The binder covers a stretch of a bacterial DUF3830 family protein where aromatic and other nonpolar side chains lie among polar loops and helix ends. It is a minibinder of 63 residues.

Target sequence: MNLKIELPDFEVTATLELYSERAPRVCQAIYDSLAVPLETRTQHACFDGHEIYCFLPEMAEPPPIENRTMRPRPGEVMFFHAAKNDFAVLDSDRLAPGQGPMFELALIYGEVDLRHLWEEGLHGSLVGRVTTNFAAFAEAAGRTLNEGATPLRISREIAEAPSLRMSDEGQDSEHRA

Starting binder: MIEEVEIEVKSARELIDILEEEFGIEGPKAKAIPNKDGYSVIVEFVNKDGKKYRVEARFLDKD

Predicted complex (target, then binder):
Amino acid sequence: MNLKIELPDFEVTATLELYSERAPRVCQAIYDSLAVPLETRTQHACFDGHEIYCFLPEMAEPPPIENRTMRPRPGEVMFFHAAKNDFAVLDSDRLAPGQGPMFELALIYGEVDLRHLWEEGLHGSLVGRVTTNFAAFAEAAGRTLNEGATPLRISREIAEAPSLRMSDEGQDSEHRA
Amino acid sequence: MIEEVEIEVKSARELIDILEEEFGIEGPKAKAIPNKDGYSVIVEFVNKDGKKYRVEARFLDKD
């Protein structure tokens, strides 16, 4: 299963290969959530390094954690499911408006340190990697740190089959029945 | 008592700089809590004077 990642203001298109054998249920949940292409914008991580992230549509049945890591490598992609209040630090009973269950896709474009997330009990699934155009993707993602959010589109990437009509040989005008 | 602050920032760099310079927060030891709307984060912390803060930072759109 592949996804297409687009940063249109930077004219960047990249492929995300999902680790369907290593994280089968998470990858399927991500893929299912993208029946309609996701159009959103980037957020850049403030404290864990070279990461941009976005939120997927709500999943009715959140997947389990699969293929765990605290040390994703540049080009890899993490999935986090955060329940309401999972991030509360000072007062778990006080929620900002709009807080709720979150389904985060995190795109790692350089070195990161996720250890503080694990210490707070937030764990993620390693779900894929960027396999094409990574250098241009990483450069664009890195610019968002200083330049701010940029449009981000994520969609299913379906391999185009060879033409299925190449053997027609002119028989459209003659049905056999 | 938690002091609630709202700010608008252009970028994550600007937010990091404000938090570090005005509040003395060190990078990896702070935690930014994303709102699911994708346009803001909440940072909760205790500053060097023991004062508790909840900062909501909204990321401005580019012009």
């Amino acid at each position: 299963m592949n996804l297409k990642i687009e940063l249109p203001d930077f004219e960047v298109t990249a492929t995300l290969e999902l680790y369907s054998e290593r994280a089968p249920r998470v990858c399927q949940a991500i893929y299912d959530s993208l029946a309609v292409p996701l159009e959103t914008r980037t957020q850049h991580a403030c404290f864990d390094g070279h990461e941009i992230y976005c939120f997927l549509p709500e999943m009715a049945e959140p997947p389990p954690i699969e293929n765990r890591t605290m040390r994703p490598r540049p080009g890899e992609v993490m999935f986090f499911h955060a329940a309401k209040n999972d991030f509360a630090v000072l007062d778990s009973d006080r929620l900002a408006p709009g807080q709720g269950p979150m389904f985060e896709l995190a795109l790692i474009y350089g070195e990161v340190d996720l250890r503080h997330l694990w210490e707070e009990g937030l764990h993620g699934s390693l779900v894929g990697r960027v396999t094409t155009n990574f250098a241009a993707f990483a450069e664009a993602a890195g610019r968002t740190l200083n330049e701010g959010a940029t449009p981000l589109r994520i969609s299913r990437e379906i391999a185009e089959a060879p033409s299925l009509r190449m053997s027609d040989e002119g028989q459209d005008s003659e049905h056999r029945a | 008592m938690i002091e609630e602050v709202e700010i608008e920032v252009k970028s994550a760099r600007e937010l990091i700089d404000i938090l570090e310079e005005e509040f003395g927060i060190e990078g990896p030891k702070a935690k930014a809590i994303p709102n699911k709307d994708g346009y803001s984060v909440i940072v909760e912390f205790v500053n060097k004077d023991g004062k508790k803060y909840r900062v909501e930072a909204r990321f401005l759109d580019k012009d």

All structures and outcomes here are model predictions, and none comes from an experiment. Each trial alters the best design so far, called the template, and is compared with it. Numbered positions belong to the binder, while residues written like F47 belong to the target unless marked otherwise.

Problem 1. The substitutions are R to Q at position 13, N to L at position 35 and K to T at position 36. The helical arginine has a backbone hydrogen bond to target L145; in a loop, the asparagine hydrogen-bonds to Q99 and the lysine touches M102. Is binding lost?

Solution. No, it is predicted to be preserved, and the template stays. Glutamine keeps the L145 bond, which needs only main-chain atoms. Leucine rests against Q99 and threonine bonds to the G98 backbone, perhaps an even exchange.

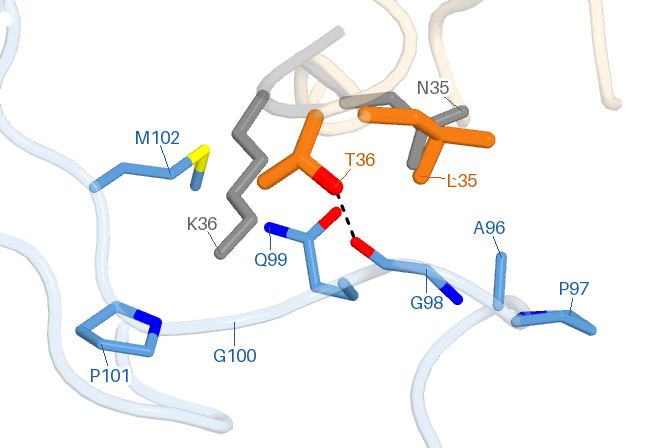
Positions 35 (N to L) and 36 (K to T) near target G98, Q99 and M102, with old side chains gray, new ones orange and target residues blue. These views use one predicted model apiece and draw its polar contacts as dashes; only those that persist from model to model count as bonds in the text.

Problem 2. The same substitutions at positions 35 and 36 now accompany G to E at position 27, a loop glycine that grazes F47. Could they weaken the interaction?

Solution. Unlikely; predicted binding stays similar, so the template stands. Glutamate reaches F47, leucine meets Q99, and threonine touches M102 with a backbone bond to Q99. Binder F59 loses its bond to R41, possibly offsetting any gain.

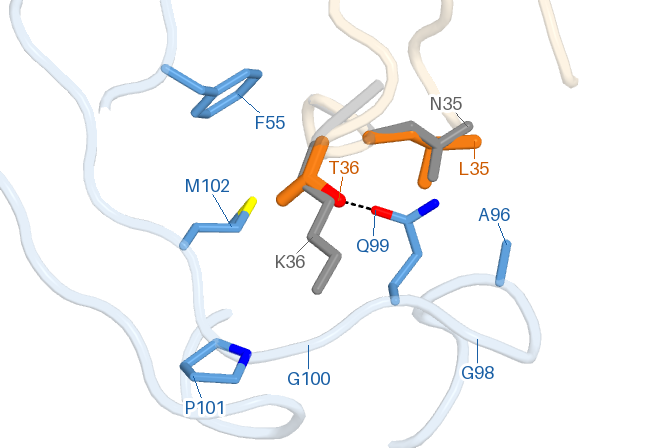
N to L at position 35 and K to T at position 36, beside target Q99 and M102.

Problem 3. This trial makes K to R at position 10, A to V at position 12 and E to L at position 44. The loop lysine skims N146 to G148, the helical alanine touches H44, and the strand glutamate bonds to the backbone of V89 and L90. Do they help, hurt or leave binding unchanged?

Solution. They help, by prediction, and all three enter the template. Valine contacts C46 and L145 as well as H44, plausibly filling a pocket better. Arginine and leucine hardly reach the target, though no substitution can be credited alone.

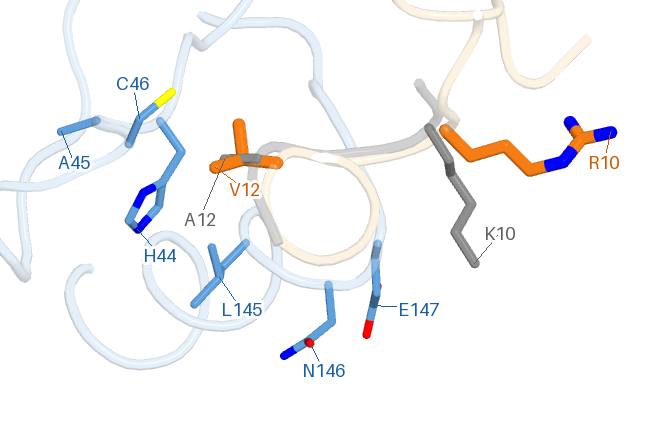
A to V at position 12 and K to R at position 10, with target H44, C46 and L145.

Problem 4. Consider I to T at position 2, S to K at position 11 and I to D at position 33. The loop isoleucine touches L95, the serine before the helix bonds to the N146 backbone, and the strand isoleucine lies against F87. How would you describe the impact?

Solution. Strongly negative, most likely, and the trial is discarded. The model cannot place the binder with confidence. Aspartate facing an aromatic ring is one suspect, since burying charge is costly; lysine crowding the serine's site is another.

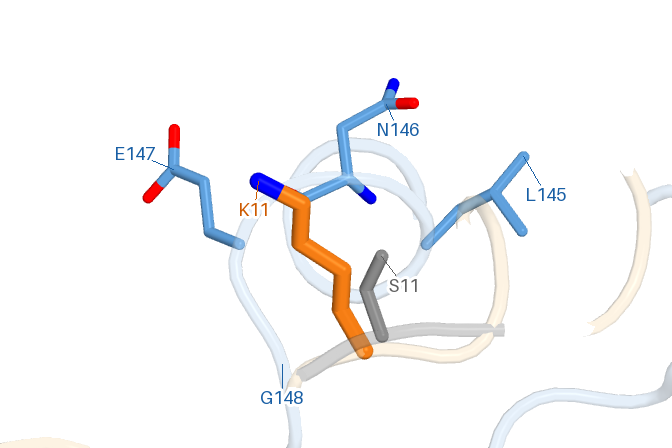
S to K at position 11, near target L145 to G148.

Problem 5. The substitutions are V to A at position 12 and K to R at position 36. Valine touches H44, C46 and L145, while lysine now bonds to the backbone of Q99 and P101. Is this variant a stronger binder than the template?

Solution. No, it is predicted to be weaker and is dropped. Alanine reaches only H44, and arginine only M102. The result fits a preference for valine, but the lost loop hydrogen bonds could also explain it.

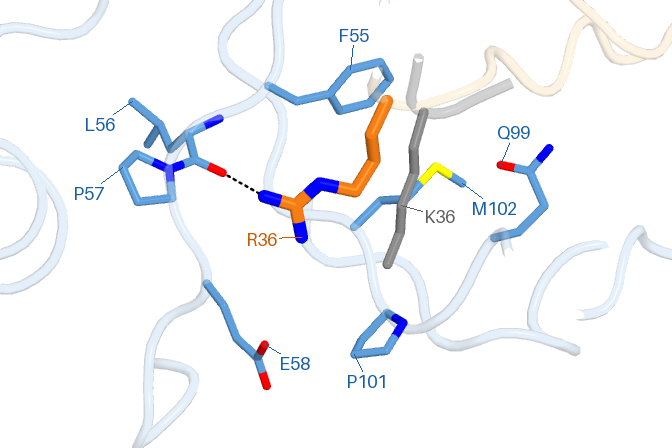
K to R at position 36, with target Q99, P101 and M102.

Problem 6. Two loop residues change: P to N at position 28, which touches H116, and Y to K at position 39, which lies against R41. Sort the variant as stronger, weaker or no change.

Solution. No change is predicted, and the template remains. Asparagine only brushes the target and lysine makes no lasting contact, so neither original contact seems essential. Binder D61 loses its salt bridge to R41, while binder E4 gains one to R94.

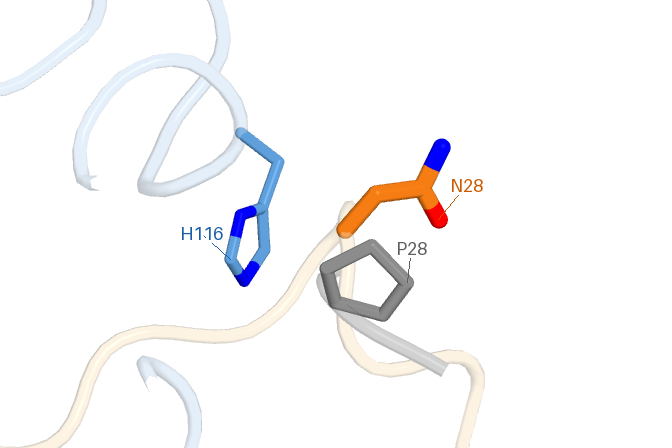
P to N at position 28, beside target H116.

Problem 7. Take R to F at position 13 and Y to W at position 39. Arginine sits against L145 and N146, and tyrosine against R41. Is binding lost?

Solution. Yes, predicted binding declines sharply, and neither substitution is kept. No reliable complex emerges. Either bulky ring might fit poorly, but there are no contacts to show which.

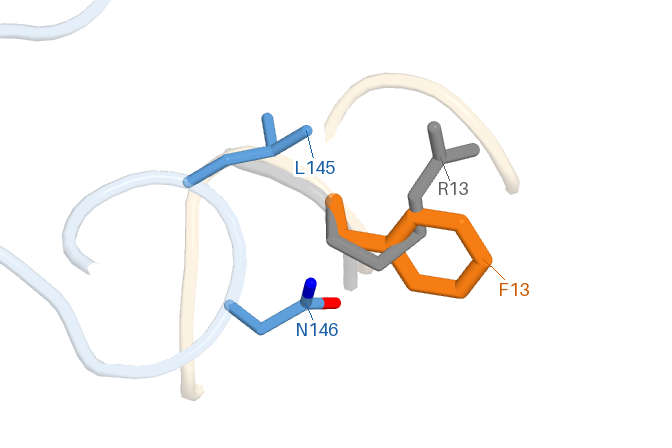
R to F at position 13, with target L145 and N146.

Problem 8. The trial combines I to M at position 16, P to E at position 34 and Y to I at position 39. The helical isoleucine touches C46, the strand proline lies against Y53 and F55, and the tyrosine meets R41. Could this weaken the interaction?

Solution. Yes, it likely weakens it greatly, and the template stays. Methionine adds F47, but isoleucine makes no stable contact. Glutamate bonds to Y53 while leaving F55, and binder K36 loses hydrogen bonds. Proline probably suits these aromatic rings better than a charged chain does.

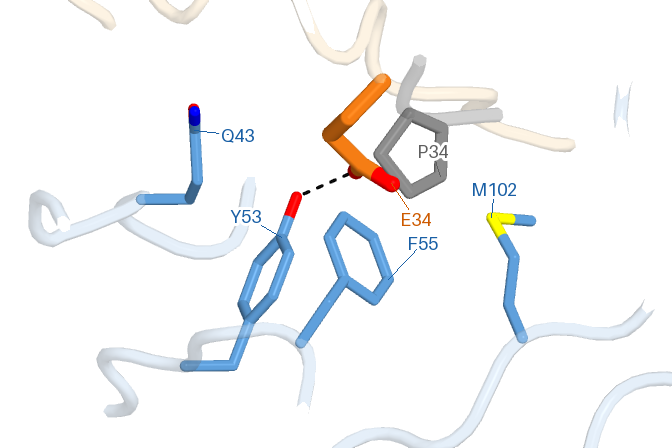
P to E at position 34, near target Y53 and F55.

Problem 9. Here K to T at position 36 comes with E to L at position 56. Lysine bonds to Q99 and P101, and the strand glutamate has no regular partner. Rate the pair: helps, hurts or neutral?

Solution. It helps, the model predicts, and both join the template. Threonine touches M102, leucine reaches L95, and binder K31 forms a salt bridge with E120. Threonine's earlier combinations were neutral, so the nonpolar contact with L95 may be the difference.

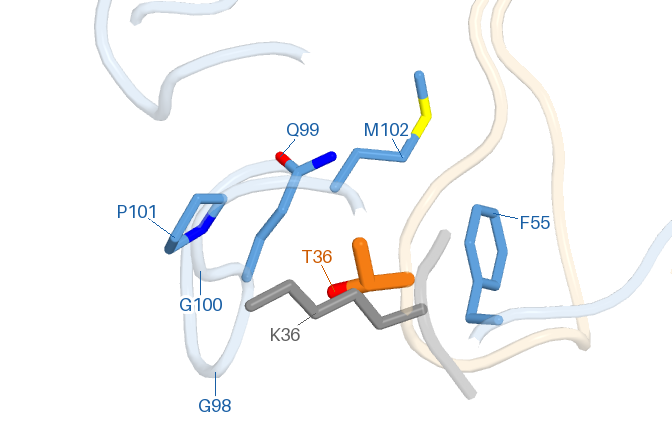
K to T at position 36, with target Q99 to M102.

Problem 10. Three loop substitutions are made: I to M at position 25, N to L at position 35 and Y to R at position 39. Isoleucine touches F47, asparagine now only grazes Q99 and its surroundings, and tyrosine rests on R41. What is the impact on binding?

Solution. Positive, most likely, and this becomes the template. Methionine keeps F47, leucine covers A96 and Q99, and binder T36 gains bonds to Q99 and G100, suggesting a better-seated loop. Arginine lies near the like-charged R41, which does not explain a gain.

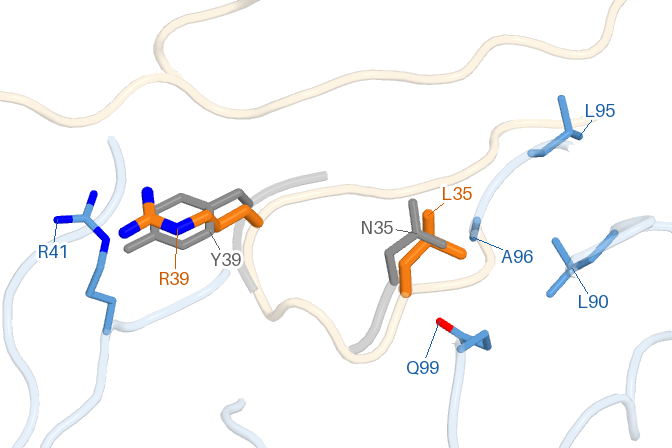
N to L at position 35 and Y to R at position 39, with target A96, Q99 and R41.

Problem 11. Try S to Y at position 11 and F to Y at position 59. Serine bonds to the N146 backbone, and the strand phenylalanine skims Q43. Is the variant stronger than the template?

Solution. No, it is weaker in the prediction and is set aside. The first tyrosine spreads across L145 to E147 without the hydrogen bond, while the second stays marginal. Extra surface apparently cannot replace a small, well-placed hydroxyl.

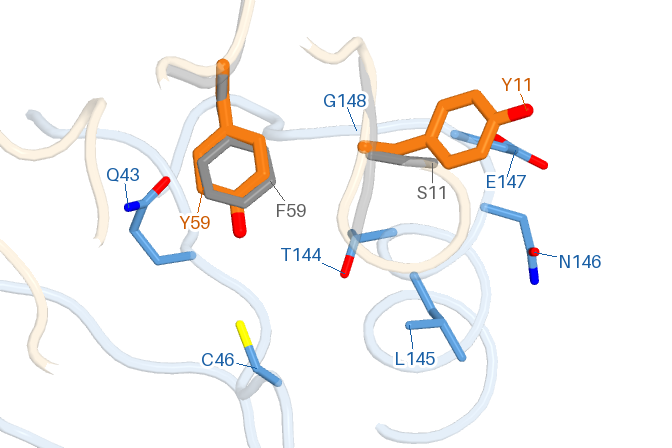
S to Y at position 11 and F to Y at position 59, near target N146 and Q43.

Problem 12. The substitutions are K to R at position 31 and L to F at position 60. The strand lysine pairs with E120, and the loop leucine has no consistent contact. Which bin fits: stronger, weaker or no change?

Solution. No change is expected, so the template holds. Arginine retains the salt bridge and phenylalanine finds no partner. Either long, positive side chain seems to serve E120.

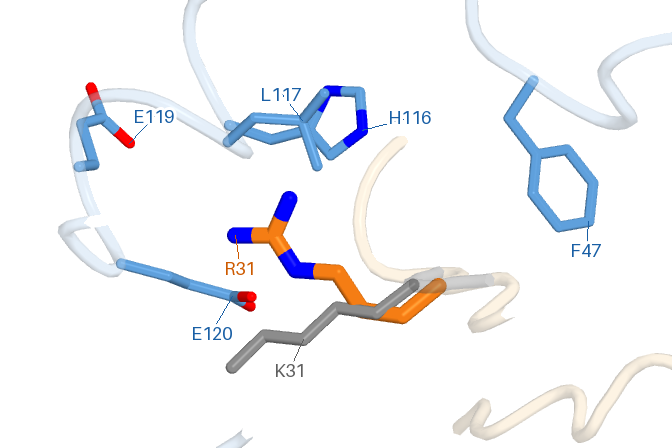
K to R at position 31, with target E120 and F47.

Problem 13. Tyrosine goes in three times: P to Y at position 28, K to Y at position 31 and T to Y at position 36. Proline now lacks a partner, lysine pairs with E120, and threonine bonds to Q99 and G100. Is binding lost?

Solution. Yes, predicted binding declines, and nothing is carried forward. Position 28 stays free, position 31 touches E120 without a salt bridge, and position 36 trades its bonds for one to G98. Either polar loss could be responsible.

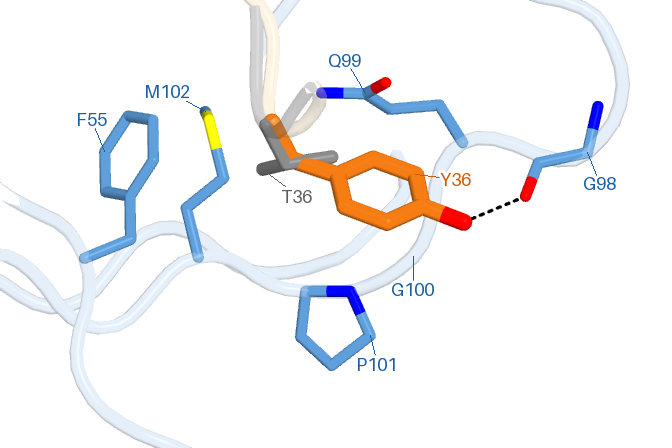
T to Y at position 36, beside target G98, Q99 and G100.

Problem 14. This trial makes M to H at position 1, G to E at position 27 and P to D at position 28, all loop residues without stable target contacts. Could it weaken the interaction?

Solution. Unlikely; modelled binding stays similar, and the template is unchanged. Only the glutamate engages the target, at F47, while binder K62 gains a salt bridge to E147. These peripheral positions appear tolerant.

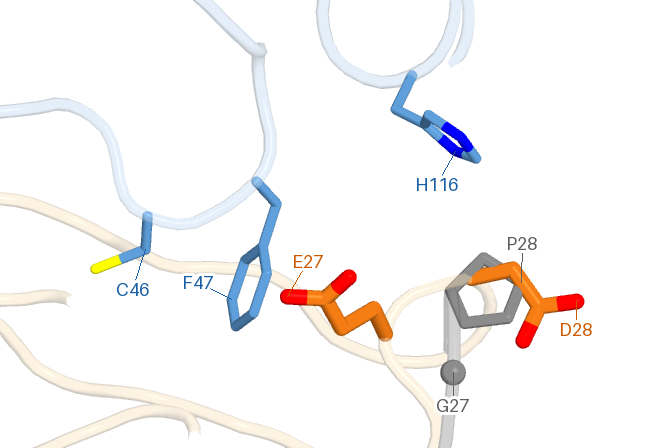
G to E at position 27 and P to D at position 28, with target F47 and H116.

Problem 15. Consider P to I at position 34, L to Q at position 35 and V to L at position 43. Proline touches Y53 and F55, leucine covers A96 and Q99, and the strand valine meets F47. Is the effect helpful, harmful or neutral?

Solution. It is predicted to hurt badly, and the trial is rejected. Positions 34 and 43 keep their partners, but the binder shifts, glutamine scarcely reaches Q99, and binder T36 loses bonds to Q99 and G100. Proline's rigidity may help to align this loop.

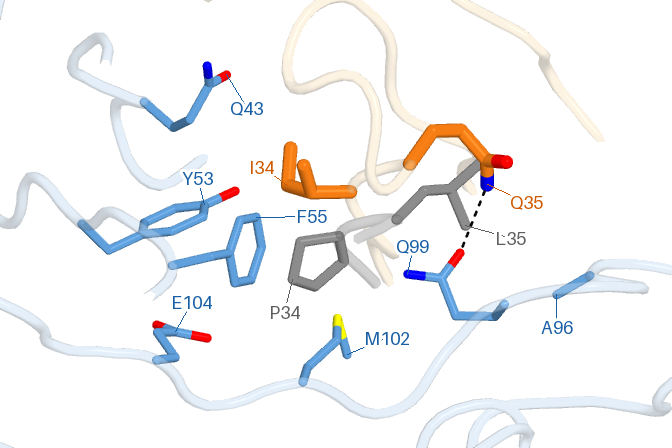
P to I at position 34 and L to Q at position 35, near target Y53, F55 and Q99.

Problem 16. The substitutions are S to R at position 11, which bonds to N146, and K to H at position 31, which pairs with E120. How would you describe the impact?

Solution. Strongly negative, most likely, so the template stays. Arginine keeps a bond to the N146 backbone, but histidine, shorter and mostly uncharged, forms no salt bridge. That loss is a plausible cause, though bulk at position 11 may contribute.

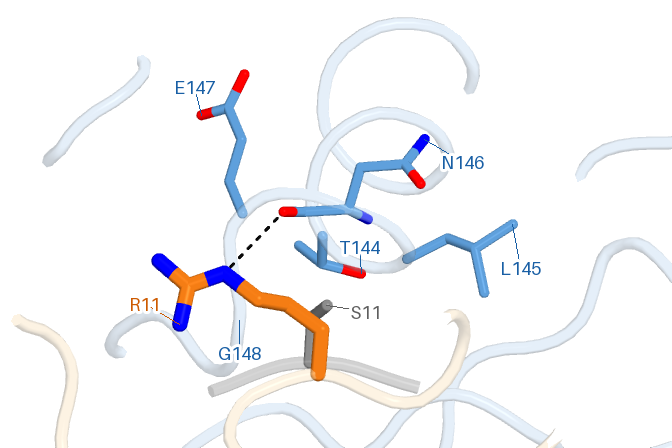
S to R at position 11, with target N146 and E147.

Problem 17. Take R to F at position 13, V to F at position 41 and F to G at position 59. Arginine meets L145 and N146, while both strand residues lightly touch Q43. Does the variant bind more strongly than the template?

Solution. No, it is predicted to be far weaker and is discarded. As in the previous trial with phenylalanine at position 13, the binder's placement is uncertain. That ring is suspect, but the strand substitutions could also disturb the fold.

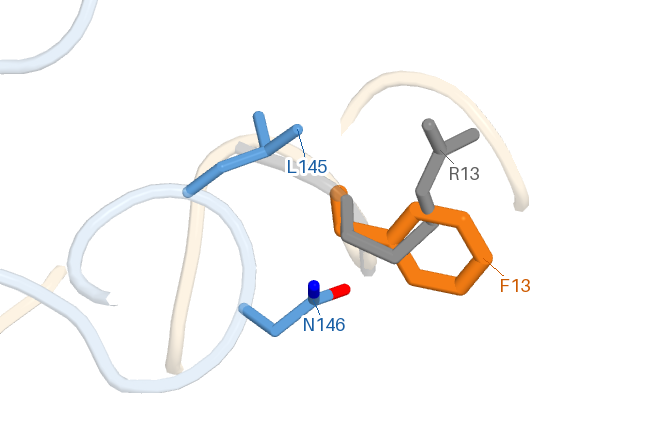
R to F at position 13, beside target L145 and N146.

Problem 18. The trial combines V to M at position 12, R to K at position 13 and I to L at position 33. Valine touches H44, C46 and L145, arginine bonds to L145 through its backbone, and isoleucine meets F87 and L90. Sort it as stronger, weaker or no change.

Solution. It is a weaker binder by prediction and is not kept. All three retain their partners, and methionine adds A45, although binder L44 moves from V89 to L90. The contacts offer no clear explanation.

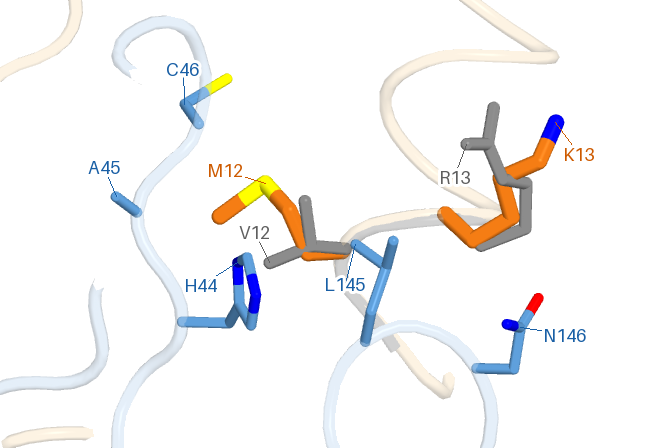
V to M at position 12 and R to K at position 13, with target H44, C46 and L145.

Problem 19. The substitutions are A to L at position 30, K to M at position 31 and K to W at position 62. The loop alanine touches F47, the first lysine pairs with E120, and the second, near the chain's end, skims R41 and E147 to T150. Is binding lost?

Solution. Yes, predicted binding falls steeply, and the template stays. Leucine keeps F47 and tryptophan contacts R41 and A149, but methionine leaves E120 for W118. Again a decline accompanies loss of positive charge at position 31, suggesting that the salt bridge matters.

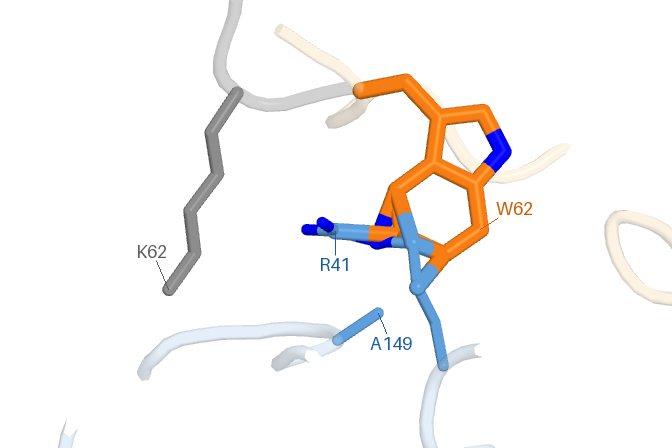
K to W at position 62, with target R41 and A149 and the old binder laid onto the new pose.

The best design is the template from trial 10, which carries the substitutions of trials 3, 9 and 10. It is predicted to bind far better than the start, with a confidently modelled interface.

Final binder: MIEEVEIEVRSVRELIDILEEEFGMEGPKAKAIPLTDGRSVIVLFVNKDGKKYRVLARFLDKD

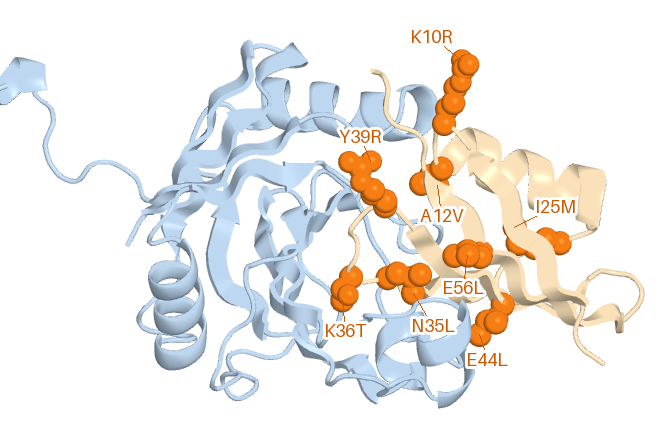
The final complex, with the target pale blue, the binder pale orange and side chains that differ from the start as orange spheres.

The predictions favor a nonpolar center, with binder positions 16, 25, 30, 32 and 43 around target F47, isoleucine at position 33 against F87 and L90, and proline at position 34 against Y53 and F55. They favor valine at position 12 for H44, C46 and L145, and leucine and threonine at positions 35 and 36 along the Q99 loop. At the edges, they prefer serine at position 11 for the N146 backbone, a backbone bond from position 13 to L145, and lysine or arginine at position 31 for E120.

They disfavor large residues at position 11, phenylalanine at position 13, uncharged residues at position 31, acidic residues at positions 33 and 34, and arginine or tyrosine at position 36. Because every trial combines substitutions, these preferences are inferences, best supported where a pattern repeats.